The target is an ATLF-like domain-containing protein from Eubacteriales, possibly just one domain of it.

Target sequence: MAPLLDSRVLKAYQELHFDITIDGSVSYAGYFDARKQSITLREESDTVYHELGHFVAFIAGNVDTKANFQAIYQQEKNSFTGSRRIYAIQNASEYFAECFREYTLNPATLKSTCPQTFEAITNALDKITDNQVAQAKAFYGSIWTK

Our binder is an antibody Fv, starting as: VH: DVQLQESGPSLVKPSQTLSLTCSVTGDPSLVDLASWIRKFPGNRLEYMGYVSFKGNTYYNPSLKSRISITRDTSKNQYYLDLNSVTTEDTATYYCANDELDYWGQGTLVTVSA VL: DIVLTQSPATLSVTPGNSVSLSCRASQSIDIFVHWYQQKSHESPRLLIKAANKLESGIPSRFSGSGSGTDFTLSINSVETEDFGMYFCQQYFNLPLTFGGGTKLEIK

Co-folded model of the target and the binder:
């Protein structure tokens, strides 16, 4: 469960019929799958915020893949102080997701160490609107089964 | 709690491909990155690269074009292929997780004619 | 690549005495240094994370300090099981790199 989650994210997640599954048989801590509309966790943990970071990047227009965020990643990745550093900095997508976790759990620290990343996450959250949810339904509706 | 174990041939001839397997038992979520490290005679350690559970890779530039690291998620196994080996590739090879806090026992690979 | 220079290469000590091992980085690596012990025929064993955080199960006689470019591993009152190789390792940036090691041996 994610009690600290931004209400805009929770609303979009629920309206798009995404779910969270605990499956002790999986071989990873967590996995976000936009095609299956799901997050799978091996156990309840703050890993859920990392996976919800992937959802935020996805619903905000694939922010993690855009050139401007790629540039922020290259500039700030070495200032990242959160856990599992090497996993987090392997690419811009994992960096965005782990920074969203830090944004949620330790926002003052992230703002201090990675200020442009903090702003990018703030801007991504501002993009999660009813119109954006409707656009996602329109684009992915033929693929999604939920 | 996780255990990693390397396996493969202990002797490889020059110009051949060195192929090793890392088998993971216990909690595989502690190995979201599977790393390969080698220790040369004389105690020099070299980080070779990783593969993530999602298939993303990193290779040390010193080994680029010769190295491939892959995975089989259904078996919780990770693989190292090092092409065109020479006697300078003689080393003990280790697999480890992303934090390098869990290491396999190591396997000595000798490259000799 | 970030170069880690360990000194001394060999350190001879009588059990019961305290020692300090040095690791110097070629550029600032903040606190992103690990310390390992490796005994003959064994895998490296993580002692210290993030410059100064003692790993679970490691005796409290081990400690780490430093930030930026200069890091120290300290062993208070060396015991006979402490003899072996000690490596520092940076995880600030890829490729991950290791120091050349310090051999701790009985005097």
């Amino acid at each position: 469960m994610a009690p600290l989650l931004d209400s805009r994210v929770l609303k979009a997640y629920q309206e798009l019929h995404f779910d969270i599954t605990i499956d002790g048989s999986v071989s990873y801590a967590g996995y976000f799958d936009a095609r299956k509309q799901s997050i799978t966790l091996r156990e309840e943990s703050d890993t859920v915020y990392h996976e919800l970071g992937h959802f935020v990047a996805f619903i905000a227009g694939n922010v993690d893949t855009k050139a401007n965020f790629q540039a922020i990643y290259q500039q700030e990745k070495n200032s990242f102080t959160g856990s599992r550093r090497i996993y987090a900095i392997q690419n811009a997508s994992e960096y965005f997701a782990e920074c969203f976790r830090e944004y949620t759990l330790n926002p003052a620290t992230l703002k201090s160490t990675c200020p442009q990343t903090f702003e990018a996450i703030t801007n991504a959250l501002d993009k999660i609107t009813d119109n954006q949810v409707a656009q996602a339904k329109a684009f992915y509706g033929s693929i999604w089964t939920k | 709690d996780v255990q990693l174990q390397e396996s493969g041939p202990s002797l490889v001839k020059p110009s051949q491909t060195l192929s090793l397997t890392c088998s993971v038992t216990g909690d595989p979520s502690l190995v979201d990155l599977a790393s390969w490290i080698r220790k040369f005679p004389g105690n020099r350690l070299e980080y070779m690269g990783y593969v993530s559970f999602k298939g993303n890779t990193y290779y040390n530039p010193s080994l680029k074009s010769r190295i491939s690291i892959t995975r089989d998620t259904s078996k919780n196994q990770y693989y190292l292929d090092l092409n065109s080996v020479t006697t300078e590739d003689t080393a003990t090879y280790y697999c480890a997780n992303d934090e390098l806090d869990y290491w396999g026992q190591g396997t000595l690979v000798t490259v000799s004619a | 690549d970030i170069v880690l220079t360990q000194s001394p290469a060999t350190l001879s000590v009588t059990p019961g005495n305290s020692v300090s091992l040095s690791c110097r980085a070629s550029q600032s690596i903040d606190i992103f240094v690990h310390w390992y012990q490796q005994k003959s025929h064994e895998s490296p064993r993580l002692l210290i994370k993030a410059a100064n955080k003692l790993e679970s199960g490691i005796p409290s006689r081990f400690s780490g300090s430093g930030s930026g470019t200069d890091f120290t591993l300290s062993i208070n009152s060396v015991e006979t099981e402490d003899f072996g190789m000690y490596f520092c390792q940076q995880y600030f940036n890829l490729p991950l790199t290791f120091g050349g090691g310090t051999k701790l041996e009985i005097k």

The site spans S27 to Y31, R42, H54, and the loops and helices from N78 to E94. Binder residues carry VH or VL, target residues have no prefix, and numbering is sequential along each chain. Every structure and outcome here is computed, with no affinity measured. Each candidate faces the best design so far, the incumbent.

## Candidate 1

We begin with VH S52->D and VL N93->S. The old residues only graze Q90 and N78, respectively. The predicted loss is large, with no reliable pose. Such light contacts don't explain it, and we can't tell which mutation is responsible.

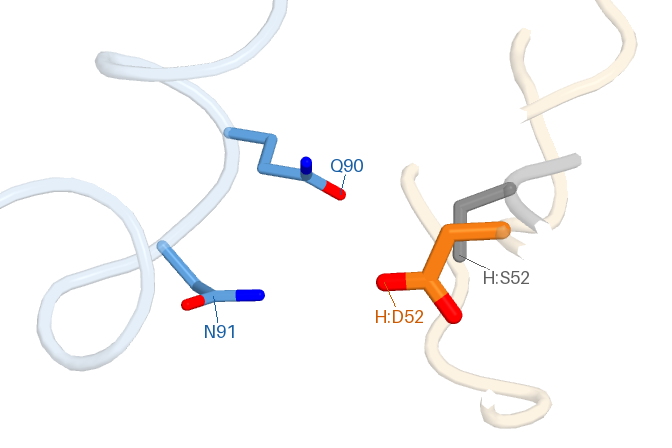
VH S52->D near Q90 and N91, with the old side chain gray, the new one orange and target residues blue. Dashes in these pictures mark polar contacts in a single prediction; the discussion ignores those that don't recur across predictions.

## Candidate 2

Next is VH S29->V. This CDR-H1 serine rests against Y28 and A29, hydrogen-bonding backbone to backbone with S27. The candidate comes out far behind in the prediction. No convincing pose emerges; perhaps branched valine crowds that close approach.

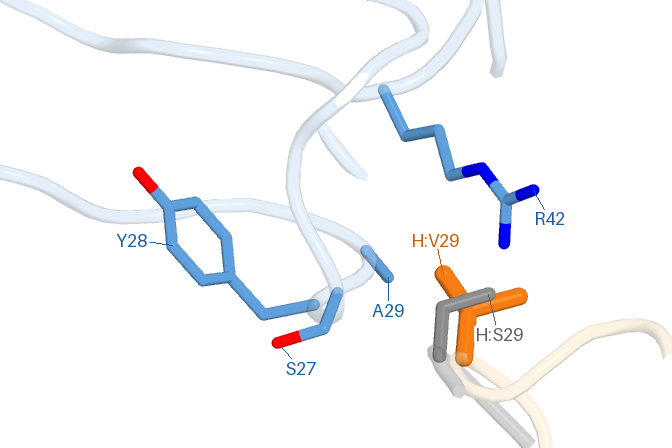
VH S29->V beside S27, Y28, A29 and R42.

## Candidate 3

Now take VH S52->Y with VL F92->W. The serine brushes Q90, while the CDR-L3 phenylalanine lies against N78 and hydrogen-bonds to R85 through its backbone. We get a large predicted loss and no dependable pose. Both mutations add bulk, so either might overfill its space.

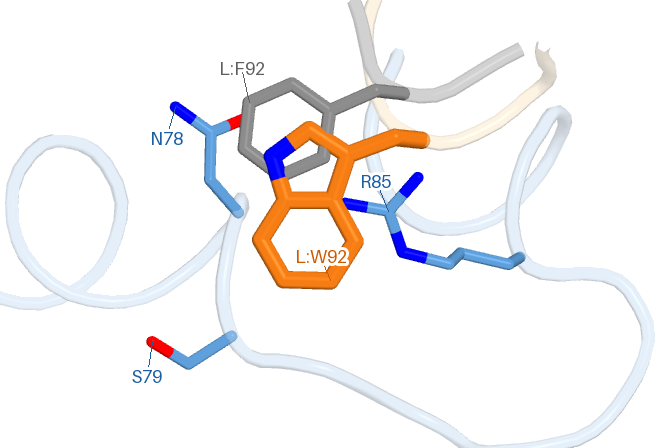
VL F92->W with N78, S79 and R85.

## Candidate 4

VH N56->D replaces a CDR-H2 asparagine that hydrogen-bonds to Q90. It comes out ahead in the prediction and becomes the incumbent. The aspartate only skims Q90 and N91, but VH F53 now meets Y87. That aromatic packing may outweigh the lost bond.

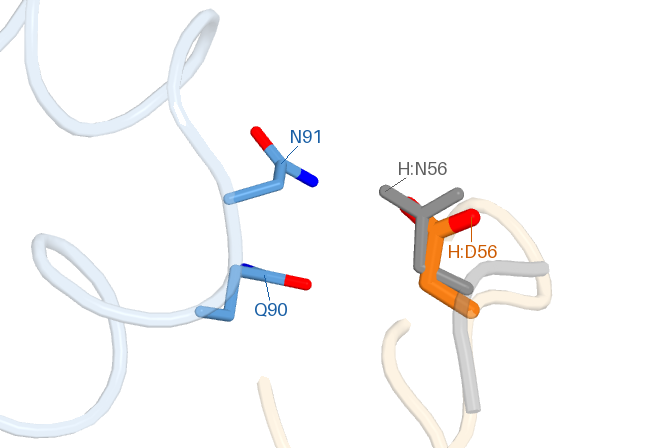
VH N56->D near Q90 and N91.

## Candidate 5

Also in CDR-H2, we try VH K54->M. The lysine lies along Y31 and forms a salt bridge with E94. The predicted loss is large, and the pose becomes uncertain. Methionine keeps a long, flexible chain but has no charge, suggesting that the salt bridge matters.

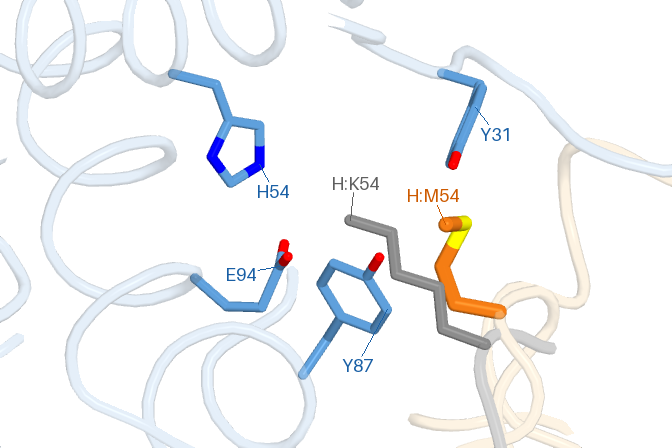
VH K54->M among Y31, H54, Y87 and E94.

## Candidate 6

Here VH D56->N accompanies VL F92->H. The aspartate skims Q90 and N91; the phenylalanine contacts N78 and R85. The pair comes out behind in the prediction. Histidine keeps the phenylalanine's contacts, and asparagine recovers its bond to Q90. Undoing the earlier gain could account for this, so histidine's own effect is unclear.

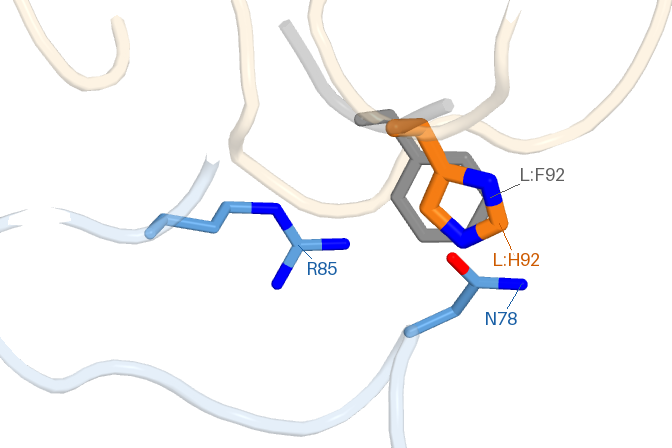
VL F92->H beside N78 and R85.

## Candidate 7

Consider VH D98->T with VL L94->N. The CDR-H3 aspartate forms a salt bridge with R84, and the leucine has no lasting target contact. This is a predicted gain, and both mutations carry forward.

Threonine settles against Y87, which VH F53 leaves, while VL N94 makes no stable contact. VH E99 gains packing on I86 and hydrogen bonds to the backbone of I86 and Y87. These may repay the lost salt bridge, though neither mutation can claim the credit alone.

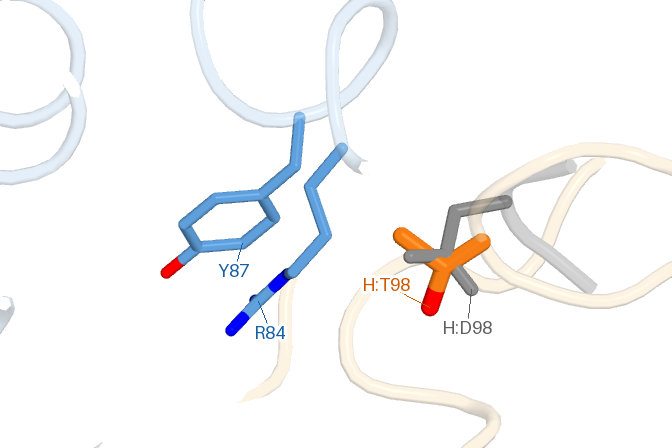
VH D98->T with R84 and Y87.

## Candidate 8

We turn to VH D32->P and VL F92->D. The CDR-H1 aspartate bridges to R84 and touches Y87; the phenylalanine still contacts N78 and R85. The candidate falls far behind in the prediction, without a trustworthy pose. Losing either the salt bridge or the ring could be the cause.

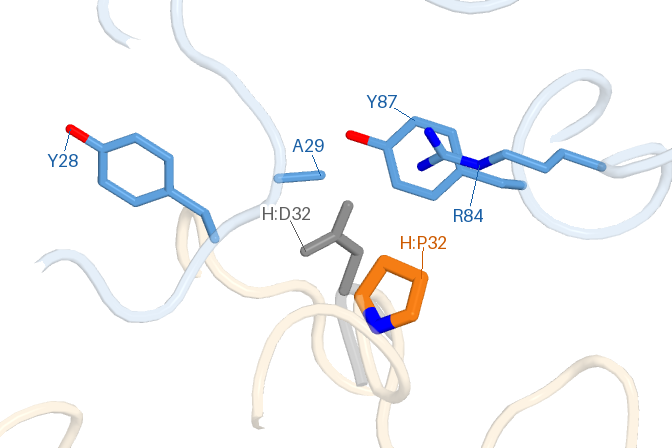
VH D32->P, overlaid on the incumbent's pose, with Y28, A29, R84 and Y87.

## Candidate 9

This one combines VH T98->D, VH E99->D and VL F92->D. The threonine touches Y87, and the phenylalanine N78 and R85. The glutamate lies against R84 and I86, hydrogen-bonding to the backbone from R85 to Y87. The result is a large predicted loss.

VH D98 bridges to R84 and VL D92 to R85, but the N78 packing disappears, and the shorter VH D99 loses the backbone bonds. Added salt bridges apparently don't guarantee a better interface.

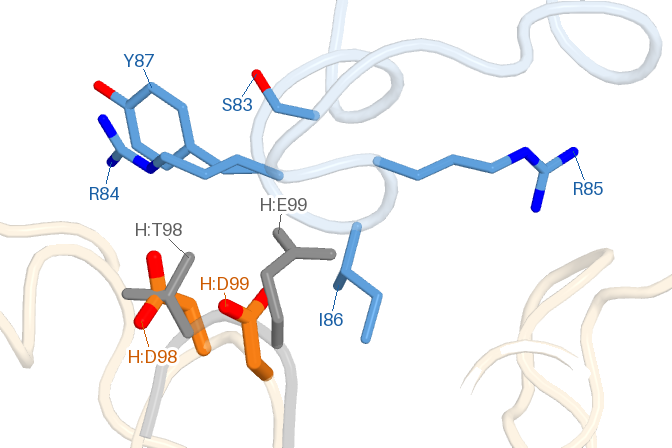
VH E99->D and VH T98->D along S83 to Y87.

## Candidate 10

Now we apply just VH E99->D and VL F92->D, replacing the glutamate along R84 to Y87 and the ring against N78. This lands far behind in the prediction. With no credible pose, we can't separate shortening the acid from removing the ring.

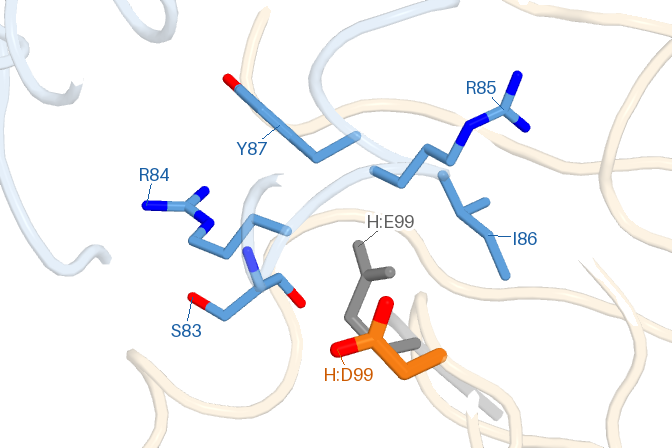
VH E99->D, overlaid on the incumbent's pose, with S83 to Y87.

## Candidate 11

VL I29->V joins VH E99->D and VL F92->D. The CDR-L1 isoleucine has no persistent target contact; the glutamate and phenylalanine sit as before. Again the predicted loss is large and the pose unresolved. Trimming the isoleucine offers no evident rescue.

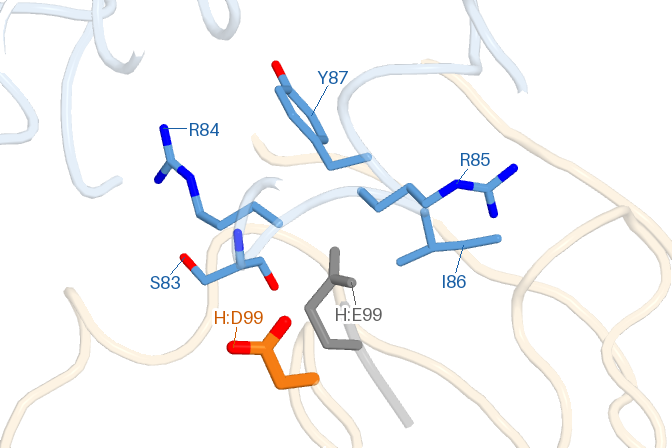
VH E99->D beside S83 to Y87.

## Candidate 12

Here is VL F92->D alone, removing the ring against N78 from a residue whose backbone bonds to R85. It comes out far behind in the prediction, with no settled pose. This mutation could therefore explain the losses of candidates 8 to 11. Even beside an arginine, the position seems to need ring packing more than negative charge.

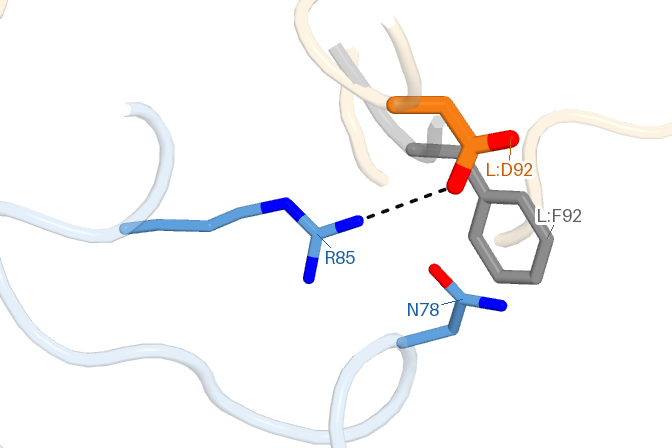
VL F92->D near N78 and R85.

## Candidate 13

We combine VH D32->P, VH T98->D and VH E99->D. The old aspartate bridges to R84 and, like the threonine, touches Y87; the glutamate bonds to the backbone from R85 to Y87. The trio comes out ahead in the prediction and becomes the incumbent.

Proline nestles against R84 and Y87, while VH D98 bridges to R84 and touches Y87. VH D99 makes only glancing contact, but the VH L30 backbone now bonds to R84, and VH F53 returns to Y87. Proline may brace CDR-H1 while CDR-H3 supplies the charge, though no mutation is isolated. All three appeared in losing candidates, but always alongside VL F92->D.

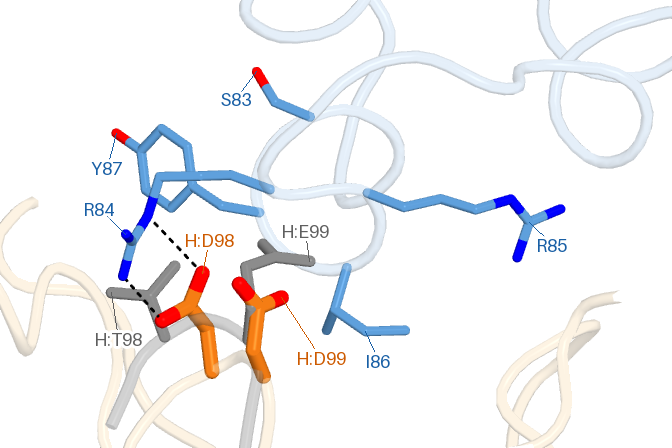
VH E99->D and VH T98->D with S83 to Y87.

## Candidate 14

Take VH F53->Q with VH D98->S. The phenylalanine sits among Y28, Y31 and Y87; the aspartate bridges to R84 and touches Y87. We see a large predicted loss.

Glutamine keeps Y28 and bonds to the S27 backbone, but loses the other tyrosines. Serine merely brushes I86. VH Y50 gains contact with Q90, while VH L30 loses its bond to R84. Thinner aromatic packing and the missing salt bridge may both contribute.

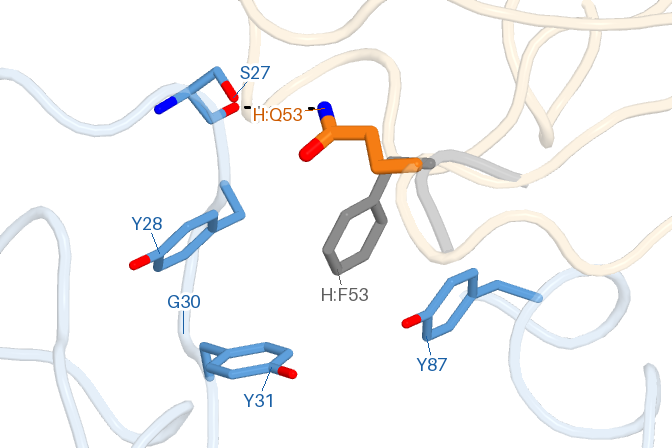
VH F53->Q among S27, Y28, G30, Y31 and Y87.

## What the target wants

The best design is candidate 13, far ahead of the start in the prediction and with a confidently modelled interface. It carries VH D32->P, VH N56->D, VH E99->D and VL L94->N, with VH D98 restored.

Final sequence: VH: DVQLQESGPSLVKPSQTLSLTCSVTGDPSLVPLASWIRKFPGNRLEYMGYVSFKGDTYYNPSLKSRISITRDTSKNQYYLDLNSVTTEDTATYYCANDDLDYWGQGTLVTVSA VL: DIVLTQSPATLSVTPGNSVSLSCRASQSIDIFVHWYQQKSHESPRLLIKAANKLESGIPSRFSGSGSGTDFTLSINSVETEDFGMYFCQQYFNNPLTFGGGTKLEIK

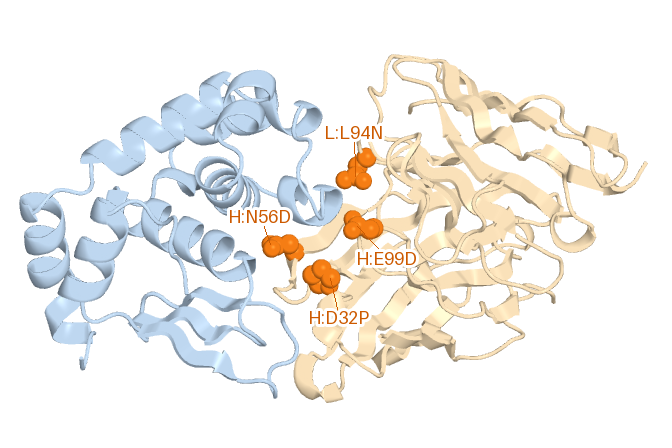
The final complex, with the target pale blue, the binder pale orange and side chains that differ from the start as orange spheres.

The predictions favor a small serine at VH 29 beside S27, a positive lysine at VH 54 facing E94, and phenylalanine at VL 92 against N78. Single mutations support each, so avoid valine, methionine and aspartate there, respectively. They also favor aspartate over asparagine at VH 56.

Combined mutations point, less firmly, to an aromatic ring at VH 53 among the target's tyrosines, and to proline at VH 32 together with aspartates at VH 98 and 99. R84 keeps an acidic partner in every incumbent. Be wary of added bulk or charge at VH 52. VH D27 against R42, and VL F32 and VL Y91 against R85, also support the modelled interface, though no candidate tests them.